Q: The target is an SRPBCC family protein from a Flavobacteriales bacterium: MKVHVLERSQVLPIPIEQAWSFFSTPRNLSLITPPELGLRIREPFDDRAAHDGQLIRYTVRPLLGIPLPWLTRIERVSAPTHFADTQLRGPYARWYHEHRFEPVEGGTRMHDRVEYALPLGPVGALMHRLVVRRRIERIFDFRRQVLEGLFPASPEHHARTMAA

The starting minibinder is: DLEEAIREAAKEMSPEDRQEVLDLSWLLEFFDHNPYGDSDDPYAEYVTEEDRRIWRAAKARVLALVRALGGRLAAAILELLR

Here is the predicted structure of the unmutated complex.
């Protein structure tokens, strides 16, 4: 089974505590996920911030609009700098998503690293070449665009960053 | 084999139809990789009856779509799932 890696990085013009508060709140995931995926946390749900062993049950519609169950677990939480979510049951053979946060000049660097594998051997390799990588890239492109709208840089902030 | 059959059918299809066939193939593998309710399932304690209901409904819908495709592609897909 081939494991693929996708990595994205983005600087948000906010302090790390604000970034942590936003990203460690699981209900915020739907705000930064493309709406055609139909991602919905199912009740009952433990509303606490991300913590080790936290189970999150979703309904999601990534394939032909058909609702599927997706079960994940939060792992390796180190507030305010790191957490991961791993698929326990869902459409991938493997899904492991690390979130890292680092104070930088101009705000907080957010880094996403996704390790994923498709459940199909040769068919999965074909699907990855034709469709799947682009779909996952679109999720993170959408996420970047929404976050730029939610946390816009100010002209004064940019000028100070360039001078430093 | 299934990969070659899918590749050959995809050559003759519109981009939209091709994507639907590939999504259908992924869905069929989803059901094989997610054994809801098996007593040997290492995640059995985390799987709820609602998860099982959603899974069963999705599986029934996908199998109906495969049968409605008709023709040799649908038959080839069903044969490889045995």
């Amino acid at each position: 089974m081939k494991v693929h890696v996708l990595e994205r990085s983005q600087v948000l013009p906010i302090p790390i505590e604000q970034a942590w508060s936003f990203f460690s709140t699981p209900r915020n995931l739907s705000l930064i996920t493309p709406p055609e995926l139909g991602l919905r946390i199912r009740e009952p749900f433990d509303d606490r911030a991300a913590h080790d062993g936290q189970l999150i049950r979703y309904t999601v519609r990534p394939l032909l609009g058909i609702p599927l169950p997706w079960l994940t677990r939060i792992e390796r939480v180190s507030a305010p700098t790191h957490f991961a979510d791993t698929q326990l049951r869902g459409p991938y053979a493997r899904w492991y998503h690390e979130h890292r946060f680092e104070p930088v000049e101009g705000g907080t660097r957010m880094h996403d690293r996704v390790e994923y594998a498709l459940p199909l051997g040769p068919v999965g390799a074909l699907m990855h070449r034709l469709v799947v990588r682009r779909r996952i890239e679109r999720i993170f492109d959408f996420r970047r665009q929404v976050l730029e709208g939610l946390f816009p840089a100010s002209p004064e902030h940019h000028a100070r960053t360039m001078a430093a | 084999d299934l990969e070659e059959a899918i590749r050959e059918a995809a050559k003759e299809m519109s981009p939209e139809d091709r994507q639907e066939v590939l999504d259908l193939s992924w869905l069929l593998e989803f059901f094989d990789h997610n054994p809801y309710g098996d007593s040997d399932d290492p995640y059995a304690e985390y799987v709820t009856e609602e998860d099982r209901r959603i899974w069963r409904a999705a599986k029934a819908r996908v199998l109906a779509l495969v049968r409605a495709l008709g023709g040799r592609l649908a038959a080839a897909i069903l044969e490889l799932l045995r």

Where does it sit?

A: Its second and third helices and their connecting loop cover a hydrophobic target patch around L63, L68 and P91, bordered by arginines. All structures and outcomes here are computed, not measured. Each variant is compared with the reference, the best binder so far.

Q: Binder H33 hydrogen-bonds to target P119's backbone; L80 has no lasting contact. Is predicted binding preserved, improved or reduced following H33R and L80Q?

A: Improved, making this the reference. R33 lies against target A93 and P119. Its reach may help, though neither swap is isolated.

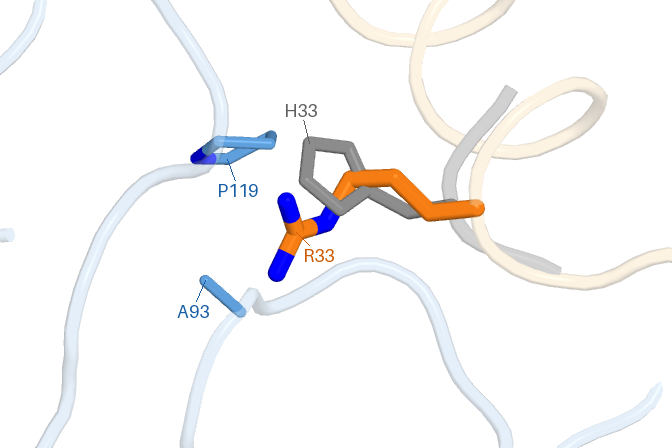
H33R beside target A93 and P119, with the old side chain gray, the new orange and target residues blue. In every panel, a dashed line is a polar contact in that particular model; a bond that most other predictions lack is treated as absent in the text.

Q: Binder L24 and L27 both touch target L64; A58 grazes target I66. Is predicted binding lower or higher after L24E, L27N and A58V?

A: Lower. V58 meets target I66, but the binder sits differently, with E24 and N27 near target K2. Polar replacements probably suit the leucine patch poorly.

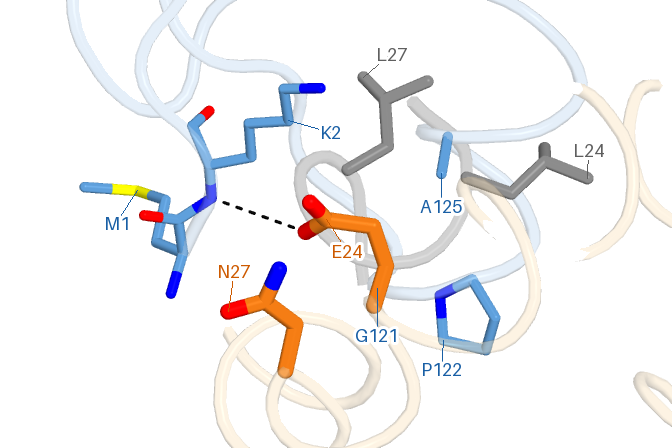
L27N and L24E near target K2 and A125, with the old binder overlaid on the new pose.

Q: Binder L22 now lacks a steady partner; N34 hydrogen-bonds to target G90's backbone. Do L22E and N34D leave the target bound more firmly?

A: No, far less firmly in the prediction. E22 reaches target H128, while D34 disengages. Added charge near hydrophobic surface may be costly.

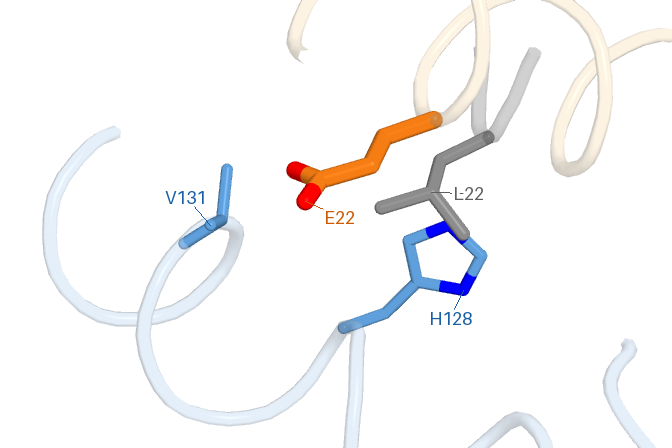
L22E near target H128 and V131.

Q: Binder D41 forms a salt bridge with target R89. Would L22Y and D41G strengthen the grip?

A: No, predicted binding stays roughly level. Y22 meets target V123 and M127, perhaps offsetting the lost bridge. Neither swap is kept.

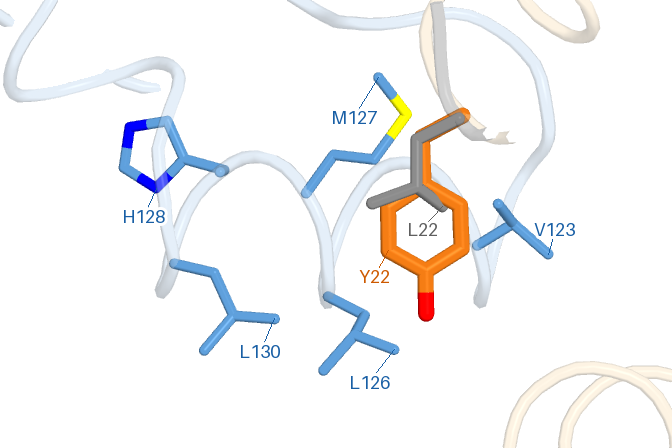
L22Y beside target V123 and M127.

Q: Binder E29 and R33 both contact target P119. Will E29D and R33H let the binder engage more strongly?

A: No, about as strongly, as modelled, so the reference stands. D29 keeps the same partners; H33 only grazes target R89. This cautions against crediting arginine alone for the earlier gain.

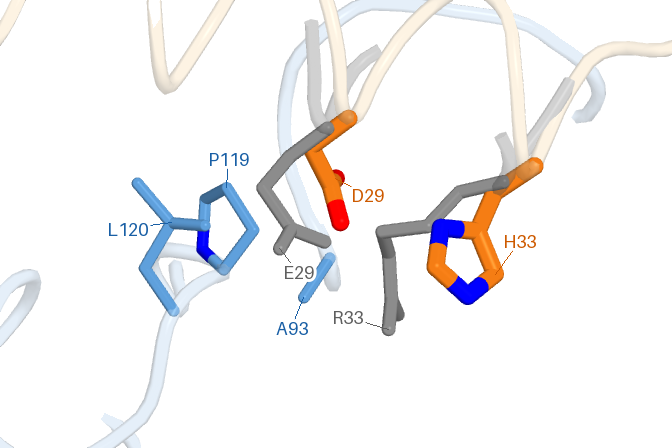
E29D and R33H near target A93, P119 and L120.

Q: Binder Q19 touches target V131, while P35 skims target R89 and L65 skims target L64. Do Q19V, P35V and L65F improve complementarity?

A: No, predicted binding worsens greatly. Neither valine holds a contact, F65 presses against target L64, and the binder shifts. The added bulk may displace its second helix.

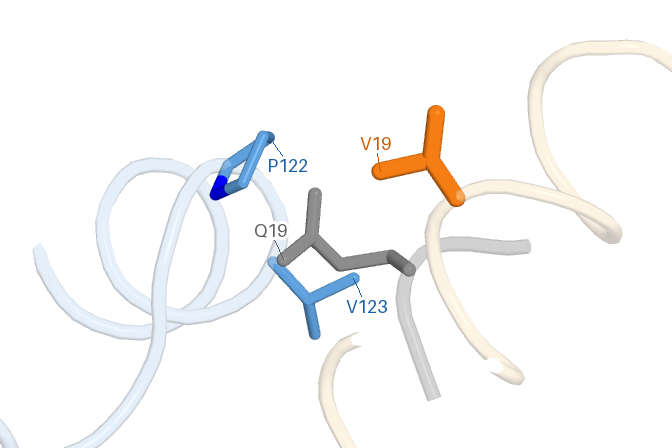
Q19V with target P122 and V123, the old binder overlaid on the new pose.

Q: Binder D23 pairs with target R135; W26 nestles among hydrophobic residues and hydrogen-bonds to target P91's backbone. How does binding fare following D23V, W26S and N34K?

A: It is predicted to fall sharply. V23 loses the salt bridge, S26 touches only target M127, and K34 loses the bond to target G90. Emptying the tryptophan's pocket plausibly contributes.

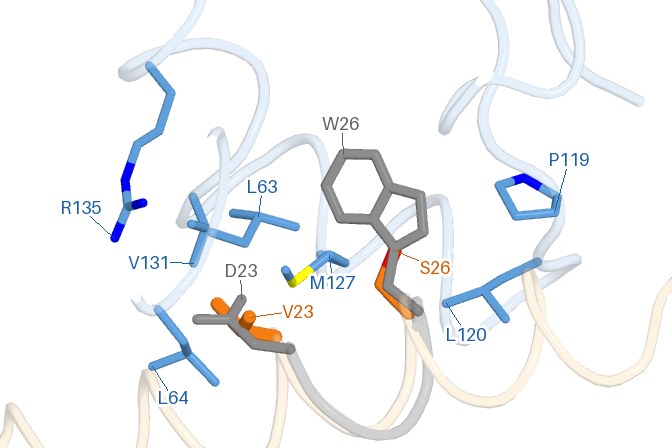
W26S and D23V among target L63, M127 and R135.

Q: Binder F30 and Y36 touch target P69, and N34 contacts target R89 and G90. Is predicted binding lower or higher after F30D, N34D and Y36F?

A: Essentially the same, and the reference stays. D30 retains only target P91, D34 disengages, and F36 keeps its partners. New bonds from binder R33 to the target backbone may compensate.

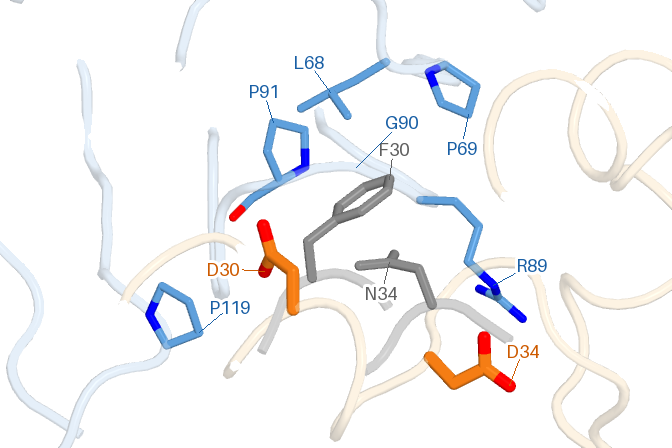
F30D and N34D near target P69, R89 and P91.

Q: Binder D51 pairs with target R42; I54 rests against target R42, L68 and P69. Do L22T, D51N and I54R give a firmer hold?

A: No, the computed hold is much weaker. The pose moves, and although T22 meets target M127, N51 detaches and R54 only brushes target P67. Removing an acid and adding a base probably suits this arginine-bearing edge badly.

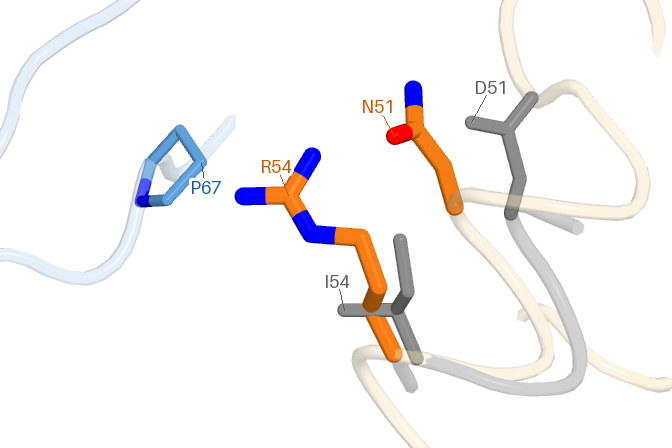
I54R and D51N with target P67, the old binder overlaid on the new pose.

Q: Binder Y36 touches target R89 and shares target P69 with I54. Would L22F, Y36F and I54F strengthen the grip?

A: No, the predicted grip weakens. F22 gains hydrophobic partners, but F36 loses target R89 and F54 moves to target P67. A ring may fit poorly in the isoleucine's place.

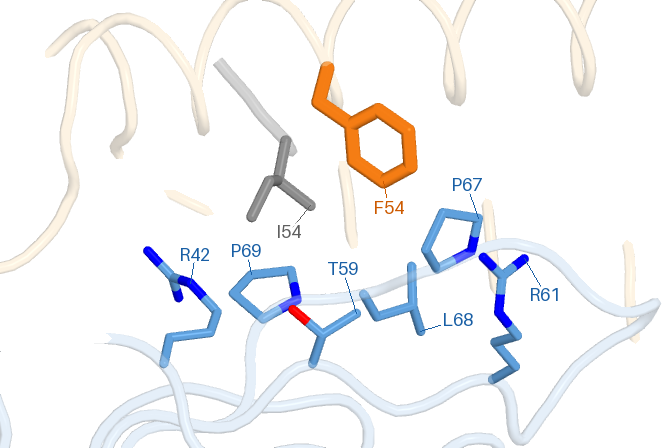
I54F near target R42, P67 and P69.

Q: Binder Y43 lies against target L88 and R89, and R61 against target I66. Will L22R, Y43I and R61E make engagement stronger?

A: No, weaker in the prediction. I43 and E61 keep those partners and R22 finds none. Binder D23 loses its salt bridge, but the contacts don't single out a responsible swap.

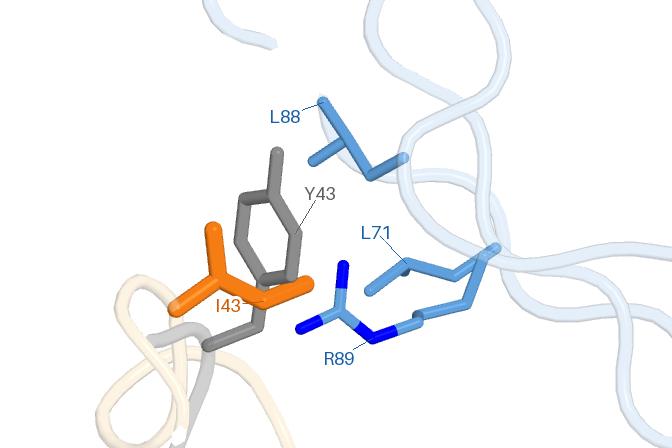
Y43I beside target L88 and R89.

Q: Binder E20 touches target L64, S25 skims target L120, and R61 meets target I66. Do E20R, S25V and R61E improve complementarity?

A: Yes, predicted binding improves, and this becomes the reference. R20 only grazes target L64, E61 keeps target I66, and V25 meets target V123. The binder's first helix also settles onto target P122 and L126. Broader hydrophobic contact may explain the shared gain.

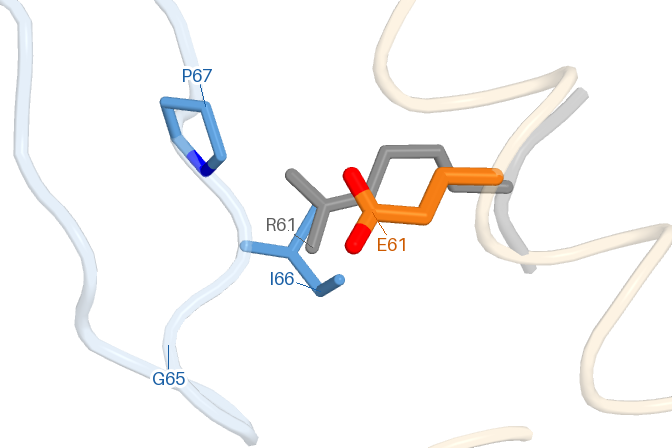
R61E beside target I66 and P67.

Q: Binder L24 covers target L64, and Y43 covers target L88 and R89. Is predicted binding preserved, improved or reduced following L24V and Y43N?

A: Reduced. V24 hardly reaches its partner, and N43 trades packing for a backbone hydrogen bond with target R89. Smaller side chains probably bury less surface.

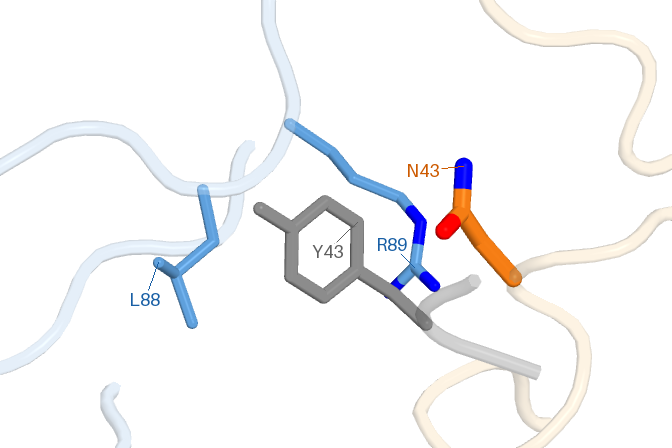
Y43N beside target L88 and R89.

Q: Binder D23 still pairs with target R135, and Y43 still meets target R89. Is predicted binding lower or higher after D23N and Y43R?

A: Lower. N23 stays against target L63 and L64 without the bridge, while R43 loses contact, possibly repelled by target R89.

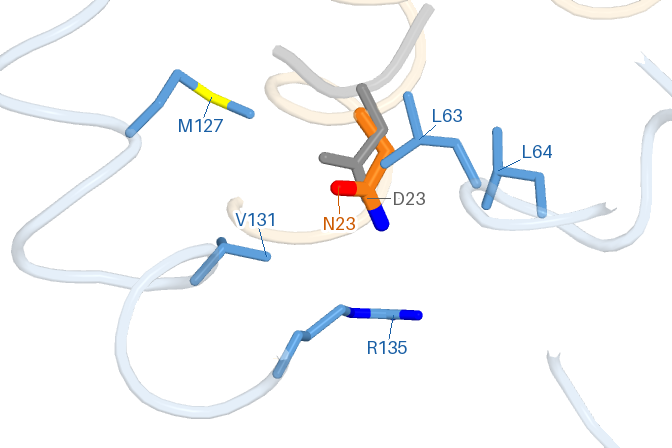
D23N near target L63, L64 and R135.

Q: Binder I6 touches target L126, and E61 touches target I66. Do I6V and E61D leave the target bound more firmly?

A: No, less firmly, as modelled. V6 scarcely reaches its partner and D61 disengages, suggesting that length matters at one or both positions.

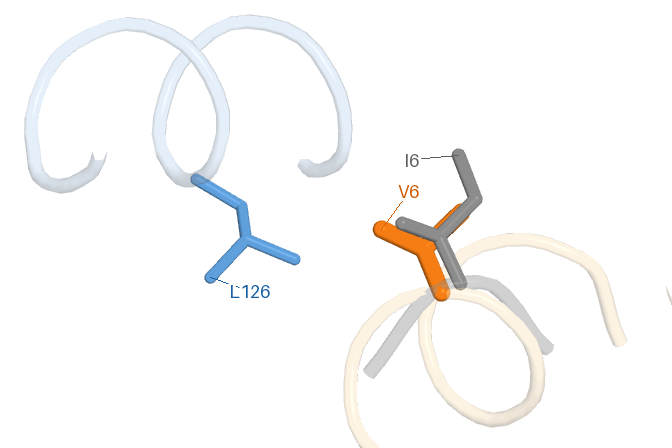
I6V near target L126, with the old binder overlaid on the new pose.

Q: Which design comes out best overall?

A: The one carrying E20R, S25V, H33R, R61E and L80Q, predicted to bind far better than the start: DLEEAIREAAKEMSPEDRQRVLDLVWLLEFFDRNPYGDSDDPYAEYVTEEDRRIWRAAKAEVLALVRALGGRLAAAILEQLR

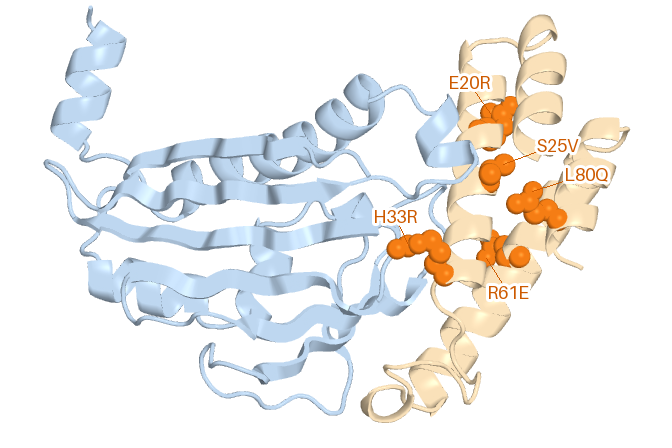
The final complex, target pale blue and binder pale orange, with changed side chains as orange spheres.

Q: What does this target want from a binder?

A: The predictions favor a hydrophobic center of binder L24, W26 and L27, flanked by I54 and aromatic Y43, with I6 and V25 extending toward target L126 and V123. They also favor acids facing arginines: binder D23 at target R135, and D51 at target R42 and R57. Binder F30 and D41 appear replaceable when other contacts form.

Because swaps came in groups, these preferences are inferences. They argue against making the central leucines or tryptophan polar, neutralizing D23 or D51, shortening side chains that just reach the target, and placing positive charge beside its arginines.